Student: The target is the dimerisation domain of a plant O-methyltransferase-type protein from the fabids, and the binder is a nanobody.

Target sequence: MSSFRQHSFKLVPGEHATELLNAQAHIWNHIFNFINSMSLKCAIQLGIPDIIHNHAKPMTLSELLVALPIHPTKARNIPRLMRILIHSGFFVAEEMIGNDEEERYALTDASRLLLKENPLCVTPFLLAMLDPVFTKPWHFLTAWFQNEDLTQFDMAHGKMFWDYGGHEPKLNNFFNDAMSSDARW

Starting nanobody: QVQLQESGGGLVQAGGSLRLSCAASGSLRGILVLGWYRQAPGKQRELVAAILARDKIYYANSVKGRFTISRDNAANTVYLQMNSLKPEDTAVYYCNVAKRAGRGDAADYWGQGTQVTVSS

Co-folded model of the target and the binder:
Amino acid sequence: MSSFRQHSFKLVPGEHATELLNAQAHIWNHIFNFINSMSLKCAIQLGIPDIIHNHAKPMTLSELLVALPIHPTKARNIPRLMRILIHSGFFVAEEMIGNDEEERYALTDASRLLLKENPLCVTPFLLAMLDPVFTKPWHFLTAWFQNEDLTQFDMAHGKMFWDYGGHEPKLNNFFNDAMSSDARW
Amino acid sequence: QVQLQESGGGLVQAGGSLRLSCAASGSLRGILVLGWYRQAPGKQRELVAAILARDKIYYANSVKGRFTISRDNAANTVYLQMNSLKPEDTAVYYCNVAKRAGRGDAADYWGQGTQVTVSS
């Protein structure tokens, strides 16, 4: 029944510390997946992929800041947003050392799929899945598991998700439009 | 690594003018934004005027047409010309520089502030 619960409690000291650090990192990666998704949504809504594409060459941070529709008090936060998106593979940056040039940003294959002009653009699907209508029900997942009455939460969370995909005509049309963009793959 | 010193504050009657200066020491390379903020007693600090990157200028609606931000790169100084001052402009005014601090980060530098008091 629970035979595999007997783990080795005697690890090599250096190996145990490394395993603990890896376990902590694993937890943090799960916590930050939401931030990665929201950062990507934000970049799309700010037009970052299209702005960089239309610049026609690698774009400096200063050029990006001027082009972005942001309040000046948020200019200092754009480097962190770009770092998140570079780390998750949506942009690349080149630094020019010794000439006082800024980082220059360019697209990756992933962010080219976010361009409005690209017939394979997945932006409609991405924005649909990250809309509050789809994301809010997940806050009730625990309560769904704790209760027999699925209709009481309207969200039997997986059920509401399937209803968006199967039975809700307005949301089903929205979902089908997003999947049509992906189907051009 | 940037030090900022404001000057030019003081007491002035409504309708008057003041010119604030912010002298910077240290490197101003990698500037994301230069700005003037103000904080009145009991209120949150608010942006008054900014120069984004090199030349995109922003003004808060409450000061448009009355205040002018400028910079002198040779003197390493940022200015705020404040005309047609109102009692509501009474606050401590802070100079701010946000500059790139390595890859994907920014550092904020603030002056100690200069008091502007506008009497009715």

Where does it sit?

Tutor: On a mostly helical site. The target's L61, L65, V66 and P72 offer nonpolar surface, R76, R80 and R83 supply positive charge, and an acidic loop lies nearby. Nanobody numbering is sequential along the chain. All structures and binding outcomes here are computational estimates, not measurements. Each mutant is compared with the template, the best design so far.

Student: What do V33T in CDR1 and L52I and A53G in CDR2 do?

Tutor: The predicted effect is positive, and this mutant becomes the template. Binder I52 keeps leucine's contact with target L65 and adds P72, while T33 and G53 only graze the target. Binder K56 gains a hydrogen bond to the target's L68 backbone, though binder N96 loses one to target R76. CDR2 may fit more snugly, but no single substitution can take the credit.

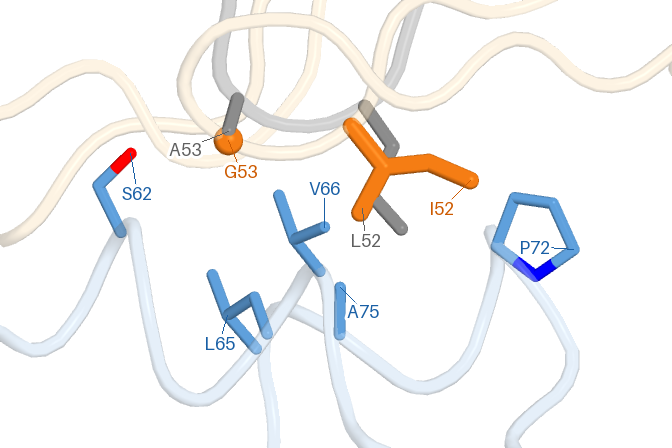
L52I and A53G near target S62, L65, V66 and P72, with old side chains gray, new ones orange and target residues blue. Only one of the repeated predictions is pictured each time, with dashes for its possible hydrogen bonds; some don't hold up in repeat predictions, and the text doesn't count them.

Student: What about R29M, L32R and T33P in CDR1?

Tutor: The mutant is a far poorer predicted binder, with no reliable placement on the target. Binder L32 lies against target L61, L65, R76 and P79, a largely greasy setting that probably suits arginine badly. Proline could also distort the loop.

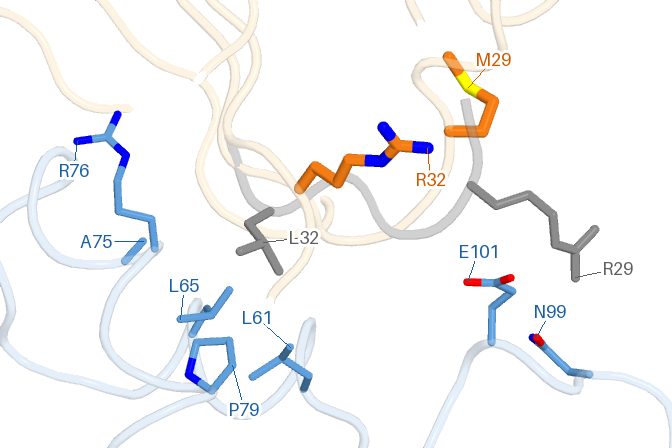
L32R and R29M overlaid on the template's pose, near target L61, L65, R76, P79 and E101.

Student: And T33V and G53Q, with R100L in CDR3?

Tutor: They are computed to be strongly unfavorable, leaving the binding mode uncertain. R100L removes a salt bridge to target E103, and glutamine may crowd target S62 and V66, which glycine just brushes. Their effects can't be separated here.

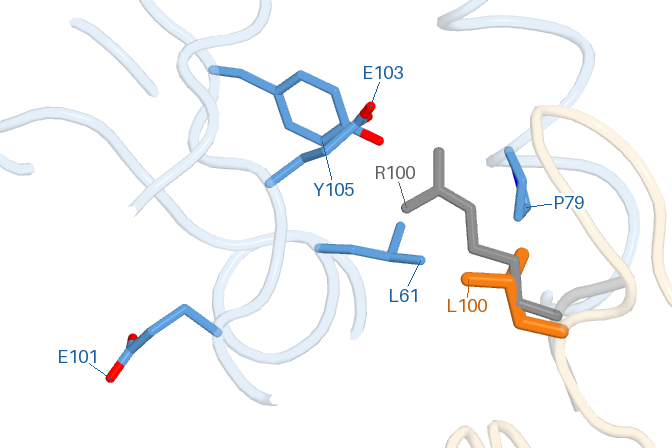
R100L near target L61, P79, E101 and E103.

Student: How do I52T, G104L and D105G fare?

Tutor: The predicted effect is strongly negative. The smaller, polar T52 loses target P72. In CDR3, L104 reaches target R83, but the backbone hydrogen bond from position 104 to target R80 disappears, as does the salt bridge from D105. Losing that hold on R80 is plausibly costly.

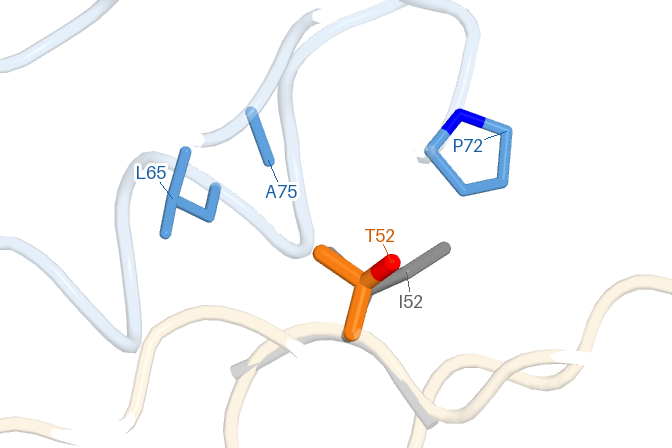
I52T near target L65, P72 and A75.

Student: What does A106P do alone?

Tutor: It gives a much poorer predicted binder that cannot be placed with confidence. The CDR3 alanine rests against target R76. Proline restricts the backbone, which this template's loop may not accommodate.

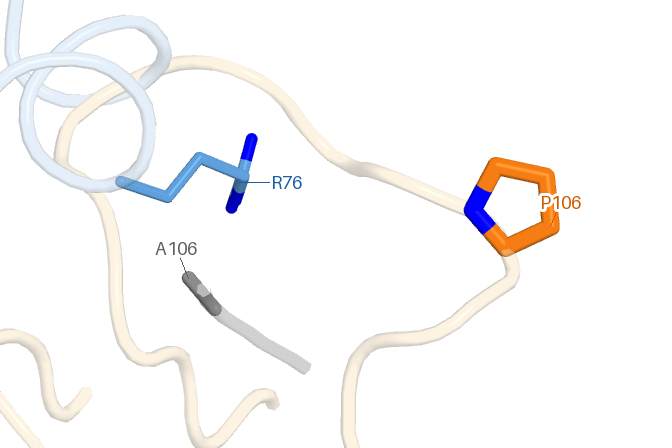
A106P overlaid on the template's pose, beside target R76.

Student: What about K56L, R103H and G104R?

Tutor: The combination is computed to be highly unfavorable, and no dependable complex emerges. Leucine cannot replace the hydrogen bonds from binder K56 to the target backbone at V66 and L68. G104R also brings positive charge toward target R80 and R83, which could repel it.

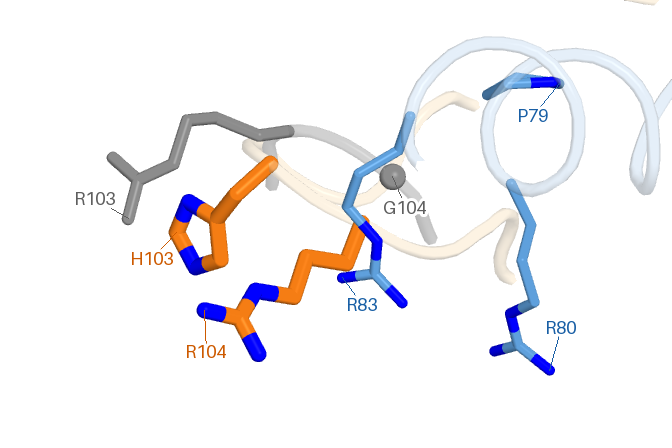
G104R and R103H overlaid on the template's pose, near target P79, R80 and R83.

Student: And I52K, G53P and Y58R, all in CDR2?

Tutor: Again the predicted effect is strongly negative, with the pose unresolved. Binder I52 and Y58 cover nonpolar surface at target L65 and P72. Charged replacements probably suit it poorly, and proline may bend the loop.

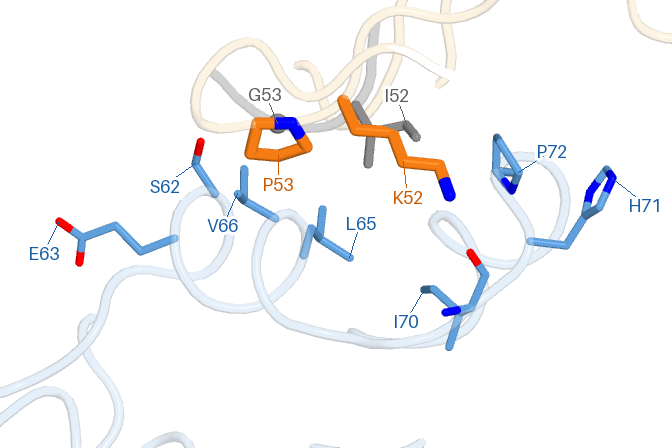
I52K and G53P overlaid on the template's pose, near target S62, L65, V66 and P72.

Student: What happens with K56Y alone?

Tutor: It is a far poorer predicted binder, lacking a credible pose. Lysine's flexible chain lies along target V66 while its amino group can donate hydrogen bonds to backbone carbonyls. A rigid ring probably cannot reproduce that arrangement.

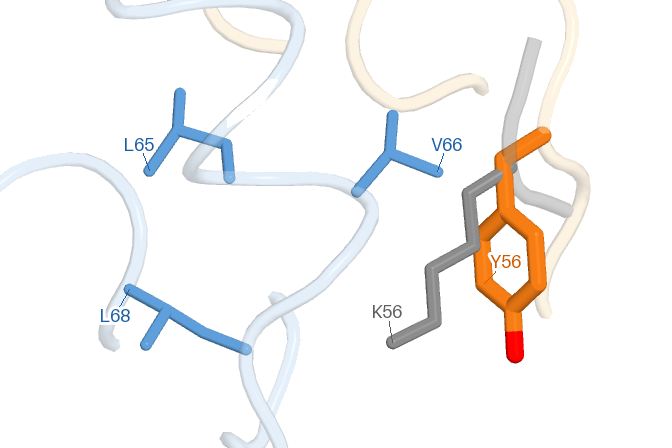
K56Y near target L65, V66 and L68.

Student: How about D108E in CDR3?

Tutor: The predicted effect is neutral, so the template stays. Glutamate keeps aspartate's contact and salt bridge with target R76, although binder R100 loses its bridge to target E103. Either acid seems to serve.

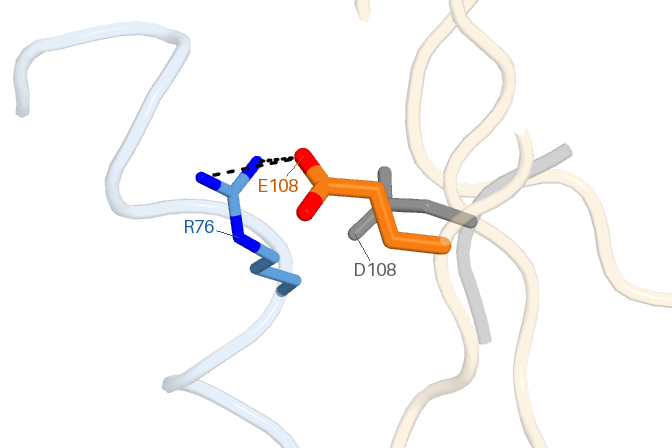
D108E beside target R76.

Student: And A98L, also in CDR3?

Tutor: It is computed to be favorable and joins the template. Alanine meets only target R76, whereas leucine also reaches A75, plausibly filling spare room. Binder I52 gains target V66 and binder Y58 gains H71, while binder L32 lets go of target R76 and P79.

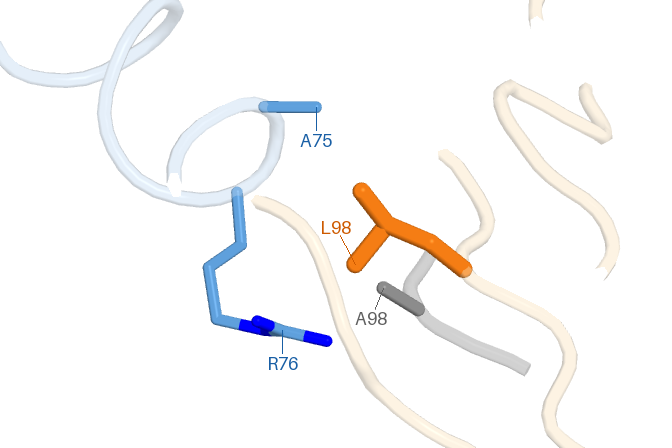
A98L beside target A75 and R76.

Student: What does K56Y do on this template?

Tutor: Its predicted effect is strongly negative. This time there is a pose to inspect: tyrosine still touches target V66, but the hydrogen bonds to the V66 and L68 backbone are gone. That suggests lysine's polar tip is what matters.

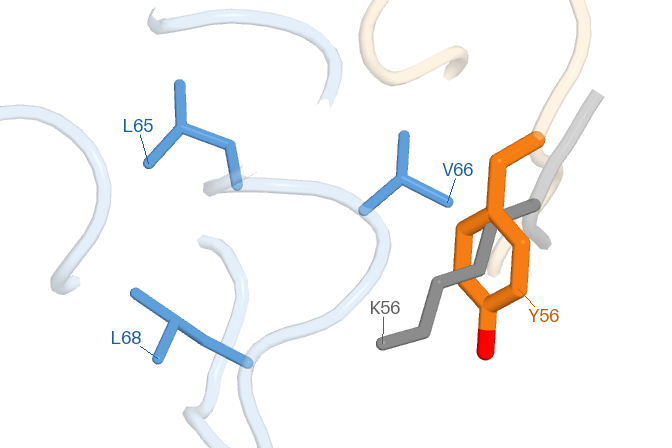
K56Y near target L65, V66 and L68.

Student: What about Y58E?

Tutor: The mutant is a poorer predicted binder. Tyrosine lies against target H71 and P72 and hydrogen bonds to H71. Glutamate retains only P72, so losing the ring's coverage of the histidine is a likely cost.

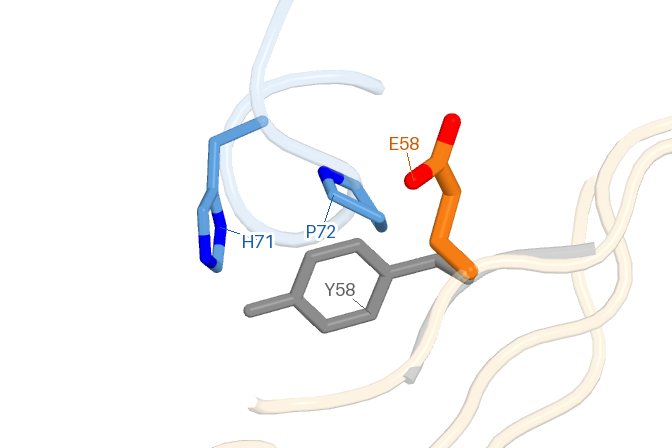
Y58E beside target H71 and P72.

Student: And G30H in CDR1, with Y58W and G104T?

Tutor: Predicted binding is essentially unchanged, and the template stands. Tryptophan covers target H71 and P72 without tyrosine's hydrogen bond. Binder H30 reaches target E102 and binder T104 meets R83, but binder R100 also approaches R83, a like charge. Gains and losses may cancel.

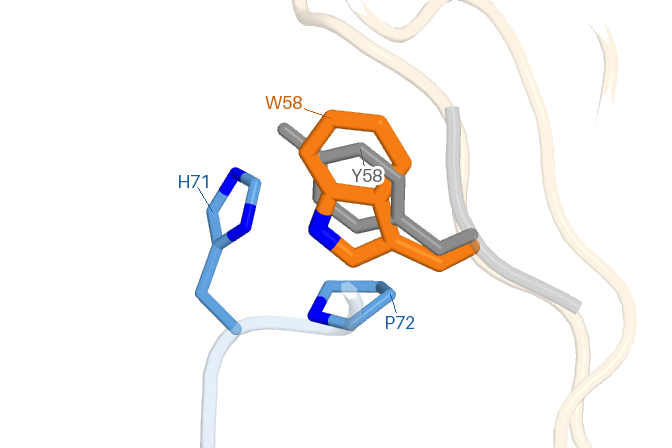
Y58W beside target H71 and P72.

Student: How do R29S, L98V and R100L fare?

Tutor: They are computed to be about neutral and are not kept. Binder S29 gains a hydrogen bond to target D100, while the shorter V98 loses target A75. Binder L100 trades a salt bridge with target E102 for nonpolar contact with L61 and P79. So arginine at 100 appears replaceable, at least in this company.

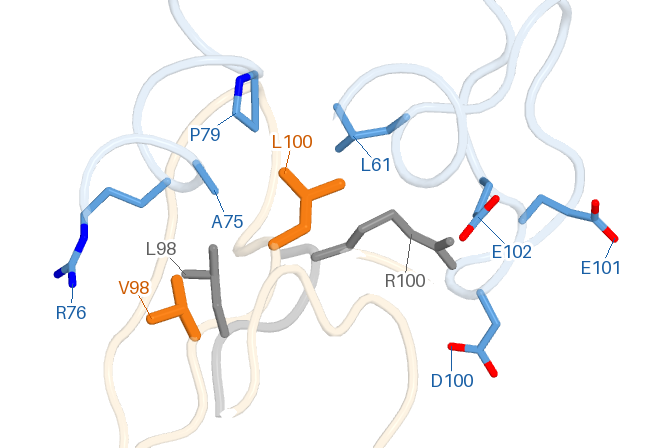
R100L and L98V near target L61, A75, R76, P79 and E102.

Student: What about R29F, I52L and G53T?

Tutor: That mutant is a much poorer predicted binder. Binder F29 finds no lasting partner, L52 loses target V66, and T53 skims target S62 and V66 as glycine does. These modest contact changes don't explain so large a drop.

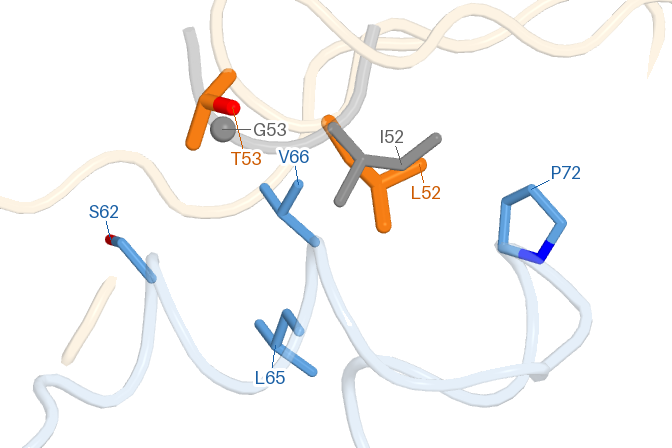
I52L and G53T near target S62, L65, V66 and P72.

Student: And K56W, G104Y and D105Q?

Tutor: The predicted effect is severely negative, with no trustworthy pose. Tryptophan displaces the lysine that bonds to the target backbone, glutamine removes the charge paired with target R80, and tyrosine adds bulk beside it. Any of these could contribute.

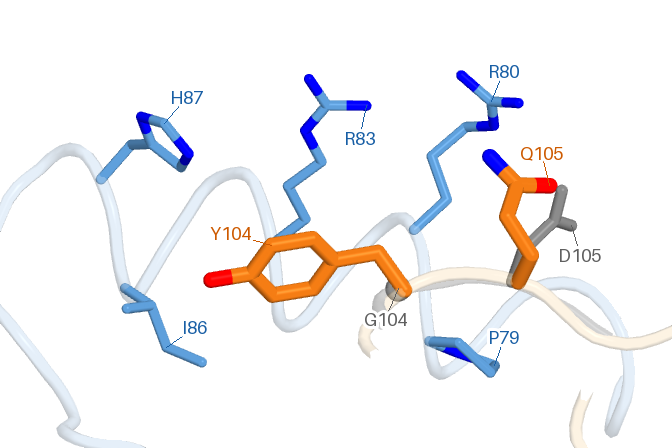
G104Y and D105Q near target P79, R80 and R83.

Student: What do T33V, Y58W and A106P do together?

Tutor: They are computed to be favorable, and all enter the template. Binder P106 settles against target R76 and P79, which alanine only brushes in the preceding template. W58 covers target H71 and P72 without the hydrogen bond, and V33, like threonine, just grazes target A75. The binder's framework Y37 loses its hydrogen bond to target R76. A106P alone is strongly unfavorable in the prediction on the earlier template, so its effect seems to depend on its surroundings, perhaps L98 or these partners.

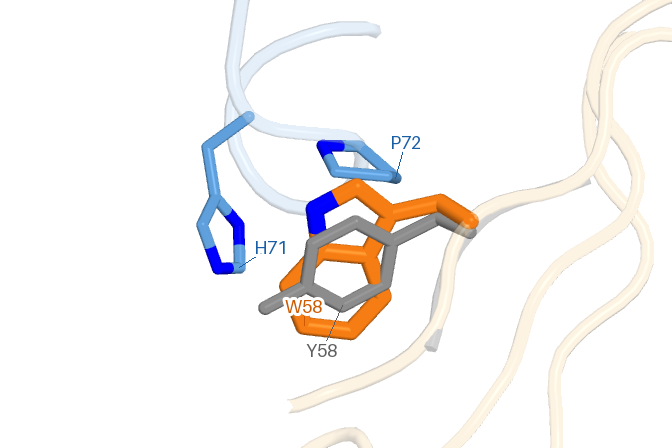
Y58W beside target H71 and P72.

Student: Which design comes out best overall?

Tutor: That one, a far better predicted binder than the start, with a confidently modelled interface. It carries L52I, A53G, Y58W, A98L and A106P, and position 33 is back to valine.

Final nanobody: QVQLQESGGGLVQAGGSLRLSCAASGSLRGILVLGWYRQAPGKQRELVAAIIGRDKIWYANSVKGRFTISRDNAANTVYLQMNSLKPEDTAVYYCNVLKRAGRGDPADYWGQGTQVTVSS

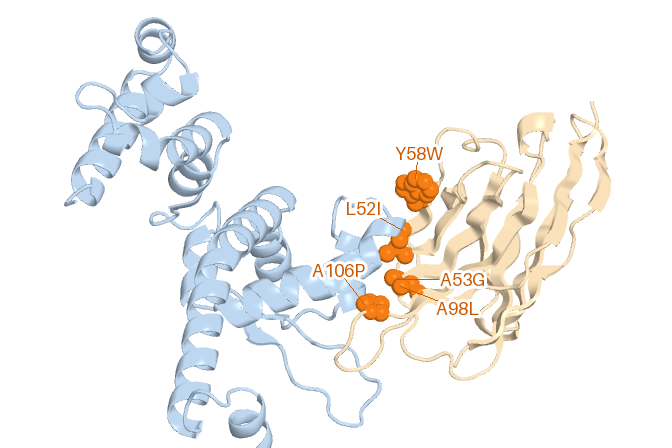
The final complex, with the target pale blue, the binder pale orange and side chains that differ from the start as orange spheres.

Student: So what does this target want from a binder?

Tutor: The predictions favor nonpolar coverage bordered by well-placed charges. Binder L32 and I52 cover the target patch around L61, L65 and V66, an aromatic residue at 58 covers target H71 and P72, and L98 fits against target A75 and R76. Lysine at 56 bonds to the target backbone, while acids at 105 and 108 pair with target R80, R83 and R76. Proline at 106 suits only some contexts.

The clearest things to avoid are tyrosine at 56 and glutamate at 58. On weaker evidence from combined substitutions, the predictions also favor keeping 53 and 104 small, retaining the acid at 105, and keeping charges out of 32 and 52.